# Mutating a minibinder against an IS200/IS605 family transposase

Target, from Planctomycetia: MASTFTCLDYHVVFSTKYRKPSIQEALRQELYQYLGGIVRAEHGCLREIGGMPDHLHLLVGIPPTIAVSDAIRVFKTNSSKWVNERGDQIGKFQWQPGFAAFTVSVSQREVVSQYVRNQQEHHRQRSFQEEFLGLLKRHQIEYDPKYVFEQEHVG

Starting binder (72 residues): QEKKYTKKEFKKEFKRSMKIYEKAKKKGVPKEILEEMAFILLAMAEFIELIEGADEDEEFTVYITDLESIVQ

Modelled complex:
């Protein structure tokens, strides 16, 4: 009847604290490689990684023997420790406490992979607020214009 | 905390989360905390985009930080 699904892939997103643009180009490559190592040590599979200076997207396989929140805590804790131990950052590097993770089916894998890979292009053309307002409009979600993000960015 | 949603249920959760954000901003919650909430909301909106083509009865497992816990 239904095909057997034996792989648990997740689209995981988390941000630097306060969306500080701390992940500069040179750090980015080393950080991505280091995260790959953490994922392998947790017996996962990092299928795609991408992001901007203020956030990351992972497309990652996580073993069913590990709670997703625990795996993400390990990814965040070990990577922030490593960044801070480098001694080349201005101030302390911190992830924000929150994250989002969503299951990704086998049929969605390539679509999500492309989305993750192309993060710089998605954000080059639109600011965070422009992208968010566009999403609200496309999905016909009502909002109070006074309380939309735009004023927060100026401040 | 893990929760399962259909597309419709997740859109409802997004709308609820937007109201929490609007209330927090009205109360004068610090900008830095509002930025953290805004990031979670964007991630939710992006997920809604990615699942737009899914069947109405398909369920998705979501692990997402509750905005009320951020503002408290």
């Amino acid at each position: 009847m239904a095909s057997t699904f034996t792989c648990l892939d997740y689209h995981v997103v988390f941000s630097t604290k306060y969306r500080k643009p701390s992940i500069q180009e040179a750090l980015r490559q080393e950080l991505y490689q280091y995260l790959g190592g953490i994922v392998r040590a947790e017996h996962g599979c990092l299928r795609e990684i991408g992001g901007m200076p203020d956030h990351l997207h992972l497309l990652v396989g996580i073993p069913p023997t590990i709670a997703v929140s625990d795996a993400i805590r390990v990814f965040k804790t070990n990577s922030s420790k490593w960044v801070n131990e480098r001694g080349d950052q201005i101030g302390k590097f911190q992830w924000q406490p929150g994250f989002a993770a969503f299951t990704v089916s086998v049929s969605q894998r390539e679509v999500v992979s492309q989305y993750v890979r192309n993060q710089q292009e998605h954000h080059r053309q639109r600011s965070f607020q422009e992208e968010f307002l566009g999403l609200l409009k496309r999905h016909q979600i009502e909002y109070d214009p006074k309380y939309v993000f735009e004023q927060e960015h100026v401040g | 905390q893990e929760k399962k949603y259909t597309k419709k249920e997740f859109k409802k959760e997004f709308k609820r989360s937007m109201k929490i954000y609007e209330k927090a901003k009205k109360k004068g919650v610090p900008k830095e905390i509002l930025e953290e909430m805004a990031f979670i909301l964007l991630a939710m909106a992006e997920f809604i985009e990615l699942i737009e083509g899914a069947d109405e009865d398909e369920e998705f497992t979501v692990y997402i930080t509750d905005l009320e816990s951020i503002v408290q």

The site spans a target sheet bearing Val13 and Phe102, a helix bearing Phe132 and Leu135, and nearby loops. The binder meets it with two helices and a strand. Nothing here is measured: every structure and effect on binding is a model's prediction.

Each trial is compared with the parent sequence, meaning the best design so far. Mutations are always in the binder.

## Trial 1: Lys25Val, Leu34Tyr, Ala43Tyr, Thr65Ile

Lys25 rests on target Tyr147, Leu34 has no steady contact, Ala43 grazes target Ala100 and Phe102, and Thr65 hydrogen-bonds to the backbone of target Phe99. The set appears to impair binding. Tyr43 reaches target Val13, His55 and His57, but Ile65 loses the hydrogen bonds, which may outweigh the added packing.

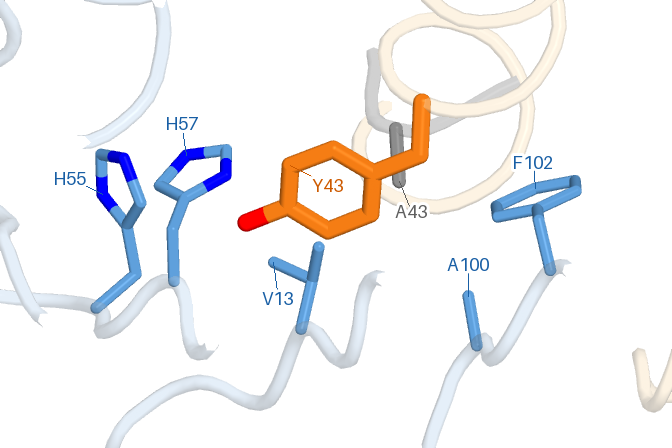
Ala43Tyr (old side chain gray, new orange) near target Val13, His55, His57, Ala100 and Phe102 (blue). These views use one predicted model apiece and draw its polar contacts as dashes; only those that persist from model to model count as bonds in the text.

## Trial 2: Ala45Val

Ala45, in the second helix, sits against target Phe132 and Leu135. After Ala45Val, the binder shows a predicted gain in affinity. Valine keeps both partners and probably fills this hydrophobic patch more fully. It joins the parent sequence.

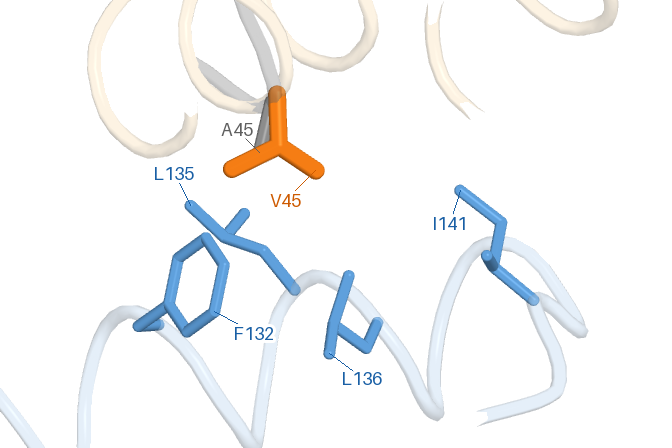
Ala45Val with target Phe132, Leu135, Leu136 and Ile141.

## Trial 3: Val45Leu

Val45 lies on target Phe132 and Leu135. Predicted binding by the Val45Leu variant resembles the parent's. Leucine also reaches target Leu136, but bulk beyond valine seems to add little, and Val45 stays.

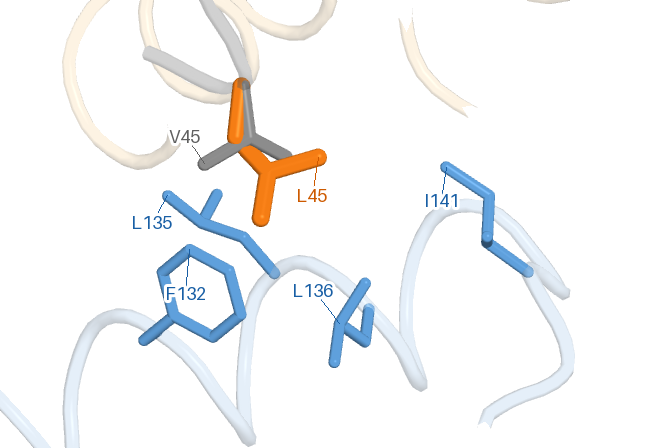
Val45Leu with target Phe132, Leu135, Leu136 and Ile141.

## Trial 4: Val45Ile, Phe47Leu

Val45 occupies the same patch, while Phe47 leans on target Phe102. With this pair, predicted affinity decreases. Ile45 adds target His139 and Leu47 still meets Phe102, but binder Ile64 loses that ring. Since position 45 tolerates leucine, the missing aromatic at 47 is the likelier cause.

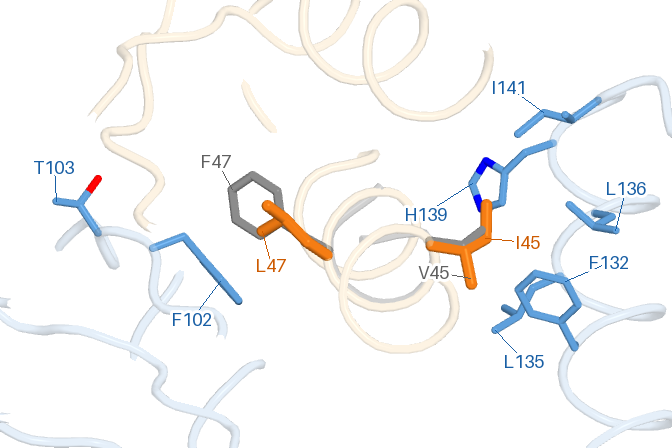
Val45Ile and Phe47Leu with target Phe102, Phe132, Leu135 and His139.

## Trial 5: Phe60His

Phe60, on the binder's strand, only brushes target Thr103 and Gln108. Carrying Phe60His, the complex appears as stable as the parent's. Histidine is equally peripheral, which probably explains the tie. It is not kept.

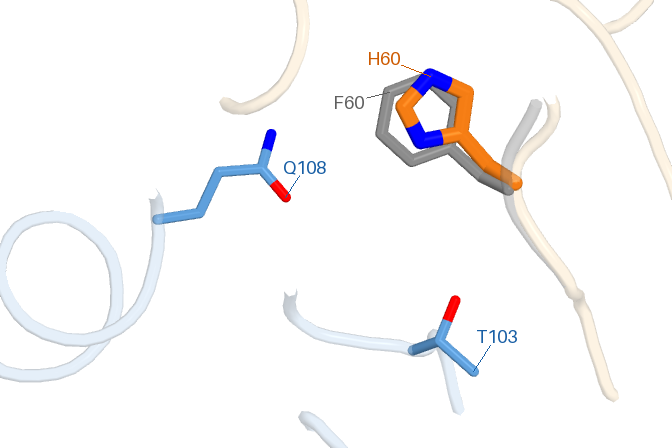
Phe60His with target Thr103 and Gln108.

## Trial 6: Thr61Glu, Thr65Ser

Thr61 and Thr65 pair through their backbones with target Thr103 and Phe99. The mutations appear to have no effect on binding. Both pairings survive, as main-chain bonds often do, and Glu61 adds a hydrogen bond to target Tyr10 without evident benefit. Neither is kept.

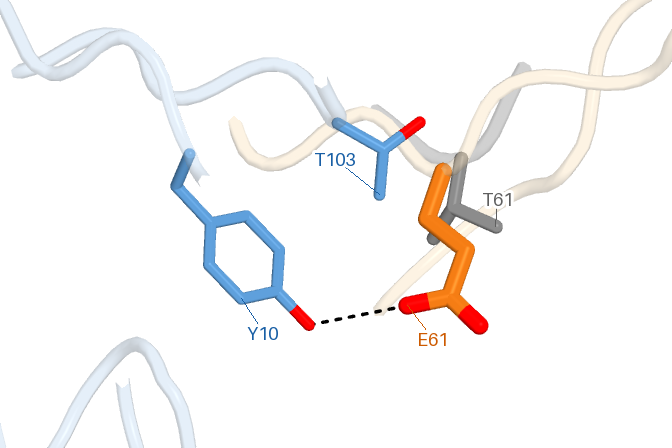
Thr61Glu with target Tyr10 and Thr103.

## Trial 7: Lys26Arg

Lys26, in the first helix, lies against target Tyr147. After Lys26Arg, modelled affinity is level with the parent's. Arginine offers the same ring another long, positive side chain, so the two seem interchangeable. Lys26 stays.

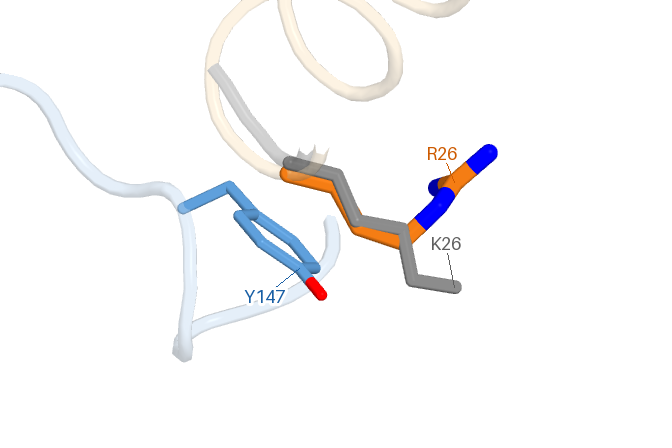
Lys26Arg with target Tyr147.

## Trial 8: Leu41Gln, Leu42Arg, Glu52Asp, Glu58Asp

Both leucines cover target Phe132, and Leu42 also meets Phe128. Glu52 forms a salt bridge with target Arg138, while Glu58 skims Ser105. Predicted binding by this variant trails the parent's. Arg42 gains a salt bridge to target Glu131, but the shorter Asp52 loses Arg138 and Gln41 puts a polar group on Phe132. Any of these could contribute.

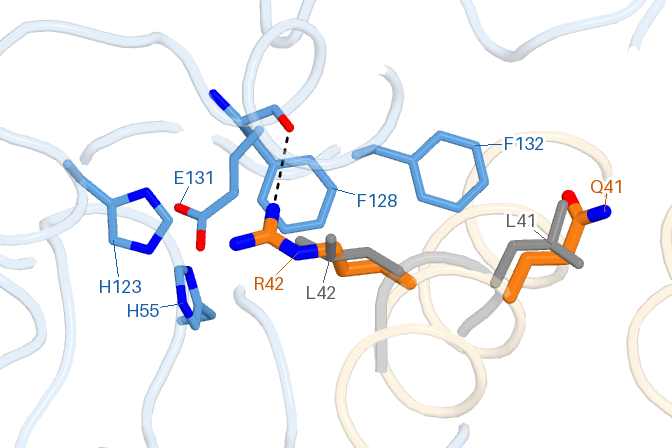
Leu42Arg and Leu41Gln with target His123, Phe128, Glu131 and Phe132.

## Trial 9: Ala43Ile, Glu49Gln

Ala43 sits just off the target's sheet. Glu49 lies on target Leu135, pairs with Arg138 and hydrogen-bonds to His139. With both mutations, predicted affinity falls sharply. Neutral Gln49 keeps only Leu135. Ile43 meets target Val13 and Phe102, while binder Phe39 and Ile40 lose contacts, so crowding may compound the lost charge.

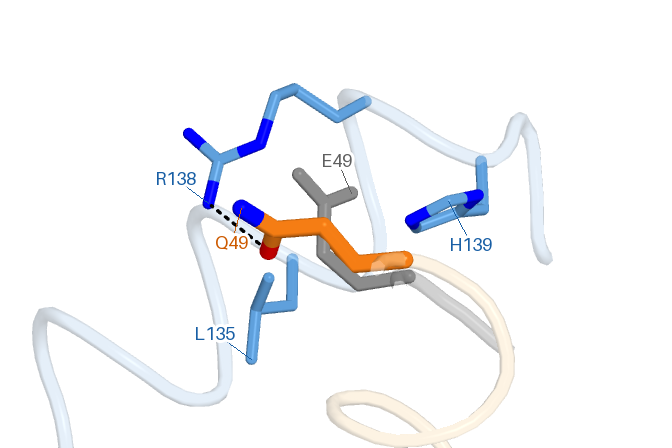
Glu49Gln with target Leu135, Arg138 and His139.

## Trial 10: Thr61Glu

Thr61 pairs with target Thr103. Carrying Thr61Glu alone, the complex appears about as stable as the parent's. The backbone bonds persist, apparently enough in this setting, and the bond to target Tyr10 from trial 6 does not recur. Thr61 stays.

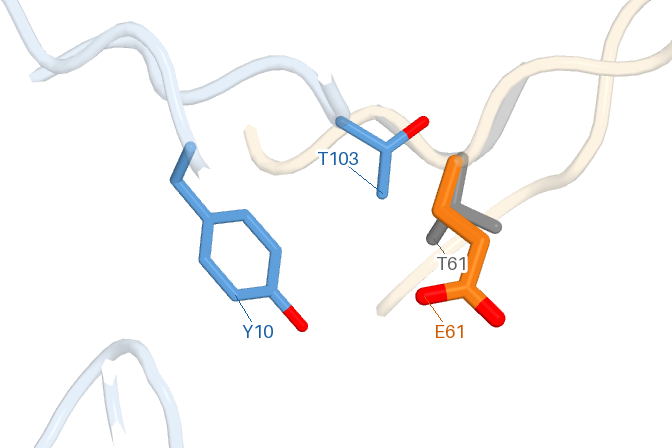
Thr61Glu with target Tyr10 and Thr103.

## Trial 11: Phe10Tyr, Lys11Glu, Glu22Met, Ala43Glu

Phe10, Lys11 and Glu22 touch target Phe102, Ile141 and Tyr147 respectively, and Ala43 faces the sheet. The set appears to impair binding severely. The model cannot place this binder with confidence, so there are no new contacts to read. Burying a charge at 43 is one plausible cause.

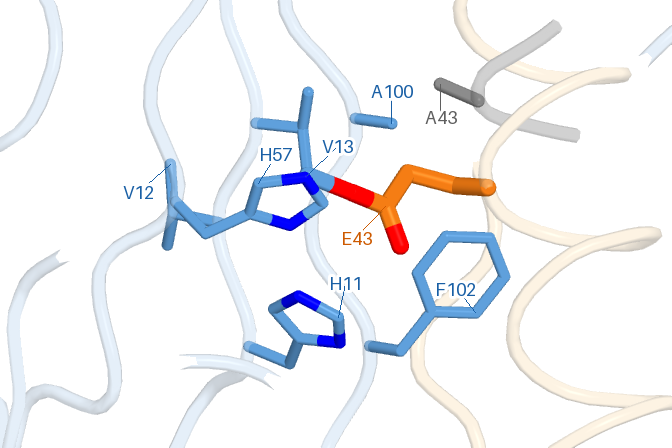
Ala43Glu with target Val13, His57, Ala100 and Phe102.

## Trial 12: Glu49Met

Glu49 makes polar bonds to target Arg138 and His139. After Glu49Met, the binder shows a predicted loss in affinity. Methionine lies against both, plus target Tyr115 and Leu135, but makes neither bond. Together with trial 9, this suggests the carboxylate matters more than extra packing.

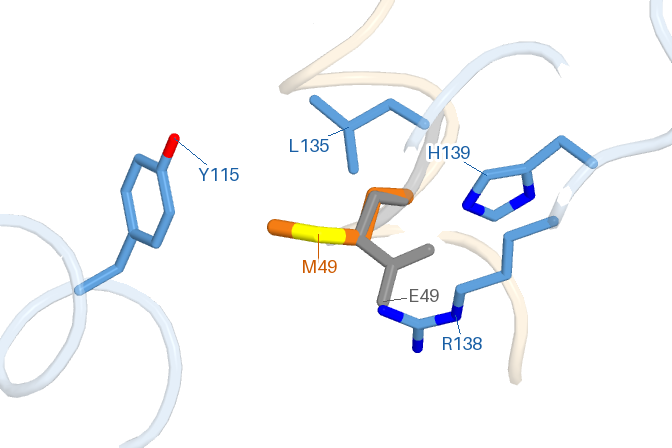
Glu49Met with target Tyr115, Leu135, Arg138 and His139.

## Trial 13: Glu35Asp, Tyr63Glu

Glu35 forms a salt bridge with target Arg19. Tyr63 covers target Tyr10, Val68, Phe99 and Ala101. Predicted binding by this variant surpasses the parent's. Asp35 trades the salt bridge for a hydrogen bond involving backbone, and Glu63 keeps its strand pairing with Ala101. Binder Glu2 now bonds to target Tyr10, perhaps using space the old ring vacates. Both mutations carry forward, and their shares cannot be separated.

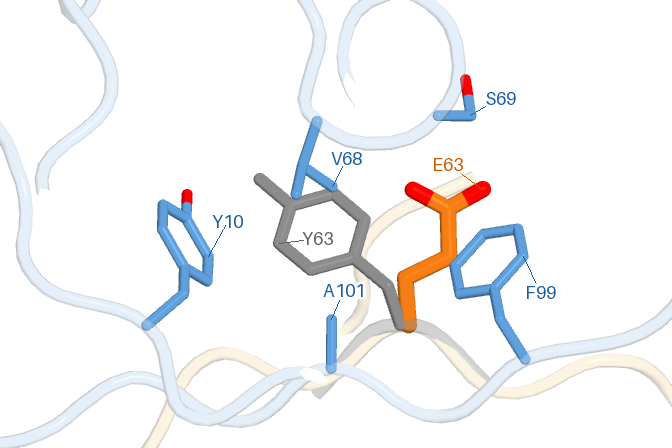
Tyr63Glu with target Tyr10, Val68, Phe99 and Ala101.

## Trial 14: Phe47Leu, Thr61Ser

Phe47 contacts target Phe102, and Thr61 pairs with Thr103. As a result of these mutations, predicted affinity decreases. Both new residues keep their partners, though binder Glu36 loses target Tyr18. The overlap with trial 4 hints that leucine substitutes poorly for the ring.

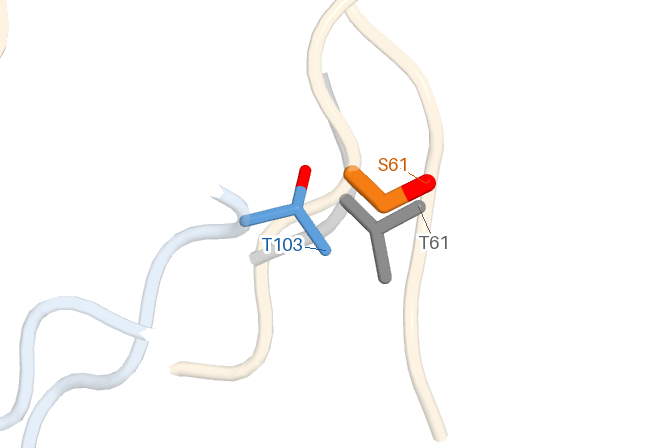
Thr61Ser with target Thr103.

## Trial 15: Lys31Glu, Asp35Ala, Leu42Glu, Thr61Ser

Lys31 grazes target Gln151, Asp35 bonds to Arg19, Leu42 lies on Phe128, Glu131 and Phe132, and Thr61 pairs with Thr103. Carrying these mutations, the complex appears more stable than the parent's.

Glu42 forms a salt bridge with target Arg19 while touching Phe128, Phe132 and Phe149. Ala35 and Ser61 keep their backbone bonds, and Glu31 has no steady partner. The new charge pair is an attractive explanation, but it is never tested alone. All four enter the parent sequence.

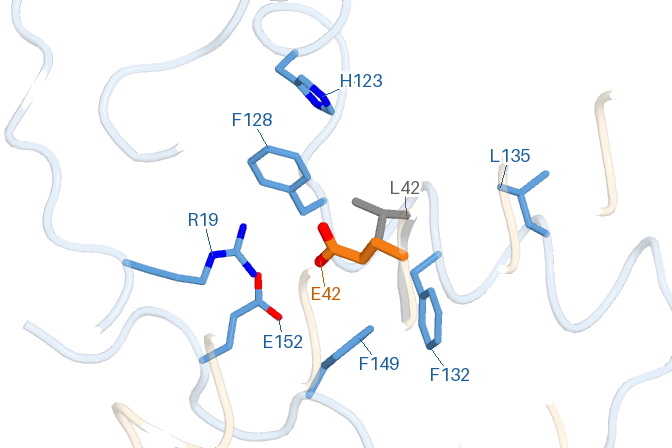
Leu42Glu with target Arg19, Phe128, Phe132 and Phe149.

## Trial 16: Ile40Val

Ile40, in the second helix, rests on target Phe99. Ile40Val appears to weaken binding. Valine, one carbon smaller, loses Phe99 and only skims target Gln96, so isoleucine's reach probably matters.

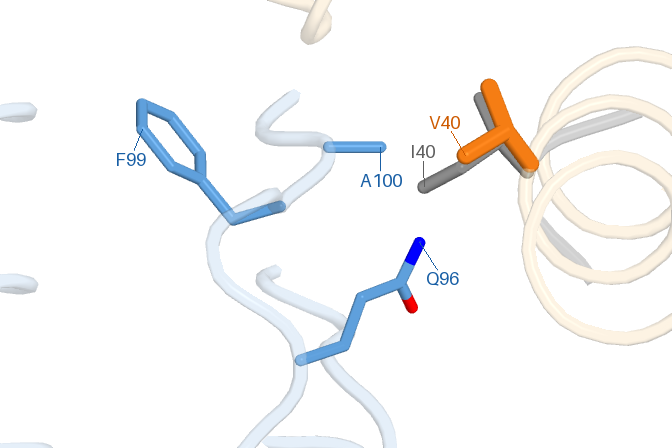
Ile40Val with target Gln96, Phe99 and Ala100.

## Trial 17: Lys11Arg, Phe14Val, Leu41Val, Leu50Val

Lys11 grazes target His139. Phe14 covers target Phe132, Leu136 and Ile141, Leu41 meets Phe132, and Leu50 lies on Gln108, Val111 and Val112. After these mutations, the binder shows a predicted loss in affinity. Arg11 changes little, but Val14 and Val41 largely withdraw from the target and Val50 shifts to target Tyr115. The smaller side chains probably leave hydrophobic surface unfilled.

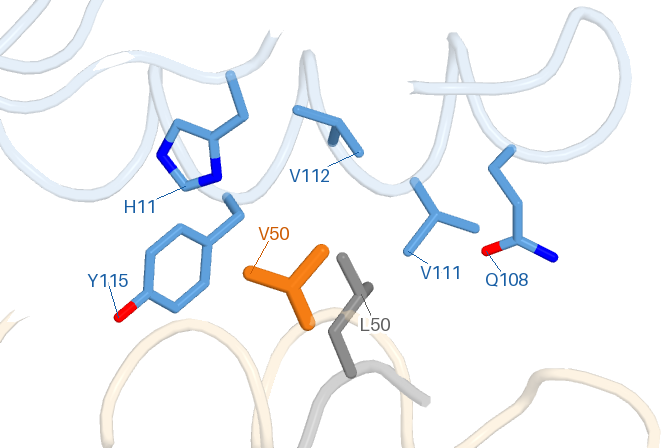
Leu50Val with target Gln108, Val111, Val112 and Tyr115.

## Trial 18: Ala35Glu, Phe47Leu

Ala35 makes a backbone hydrogen bond with target Arg19, and Phe47 meets Phe102. Predicted binding by this variant falls far behind the parent's. Leu47 retains Phe102, but Glu35 hardly reaches Arg19, and binder Glu49 loses its bond to target His139. Glu35 once paired with Arg19; with Glu42 now doing so, the two acids may compete, adding to any cost of Leu47.

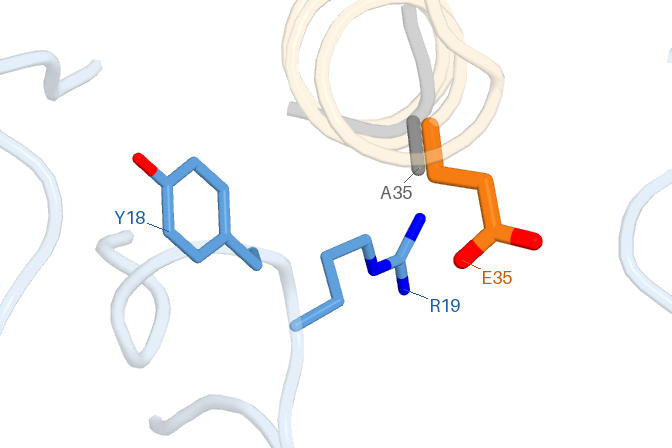
Ala35Glu with target Tyr18 and Arg19.

## Trial 19: Ser61Glu

Ser61 pairs with target Thr103. As a result of Ser61Glu, predicted affinity decreases. The contacts are unchanged and do not explain the drop. Glutamate was tolerated here in trials 6 and 10, so one possibility is repulsion from binder Glu63, introduced since then on the same face of the strand.

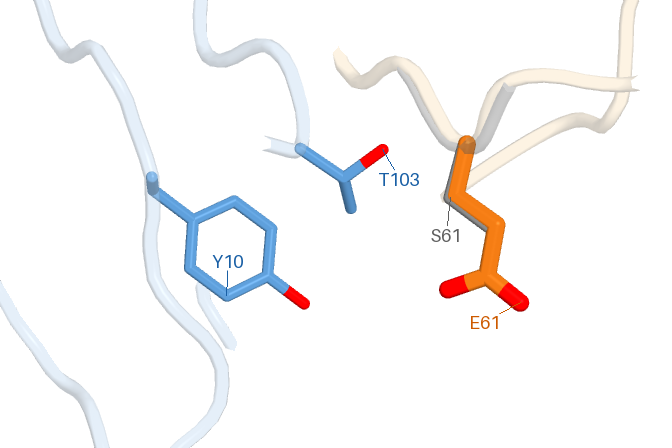
Ser61Glu with target Tyr10 and Thr103.

## The final design and what the target wants

The best design comes from trial 15. It differs from the start by Lys31Glu, Glu35Ala, Leu42Glu, Ala45Val, Thr61Ser and Tyr63Glu, and is predicted to bind far better, with a confidently modelled interface.

Final binder: QEKKYTKKEFKKEFKRSMKIYEKAKKKGVPEEILAEMAFILEAMVEFIELIEGADEDEEFSVEITDLESIVQ

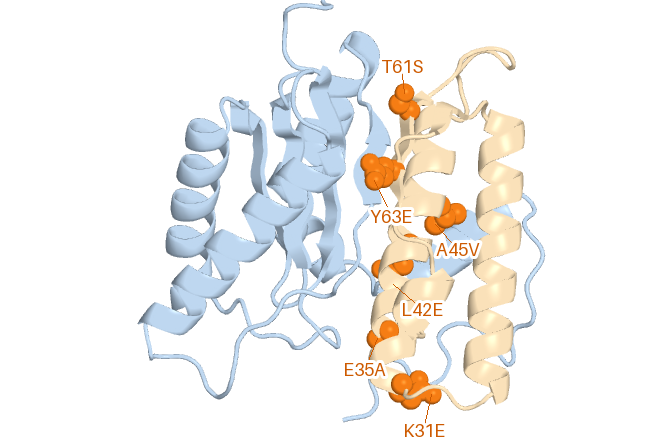
The whole final complex, target pale blue and binder pale orange, with side chains that differ from the start as orange spheres.

The predictions favor well-filled hydrophobic contacts. Binder Phe14, Leu41 and valine or leucine at 45 cover the patch around target Phe132, Ile40 reaches Phe99, Phe47 meets Phe102, and Leu50 lies on Val111 and Val112. Binder Phe39 sits on the sheet at target Val13, though it is never varied.

They also favor acids that reach the target's arginines: Glu49 for Arg138 and, less certainly, Glu42 for Arg19, with a small residue at 35. Binder positions 61 to 65 should keep their backbone pairing with target Phe99, Ala101 and Thr103.

Avoid removing the charge at 49, shortening Ile40, or placing glutamate at 61 in the final background. Larger residues at 43, leucine at 47, isoleucine at 65 and valine at 14, 41 or 50 also look unfavorable, although each appears only alongside other mutations.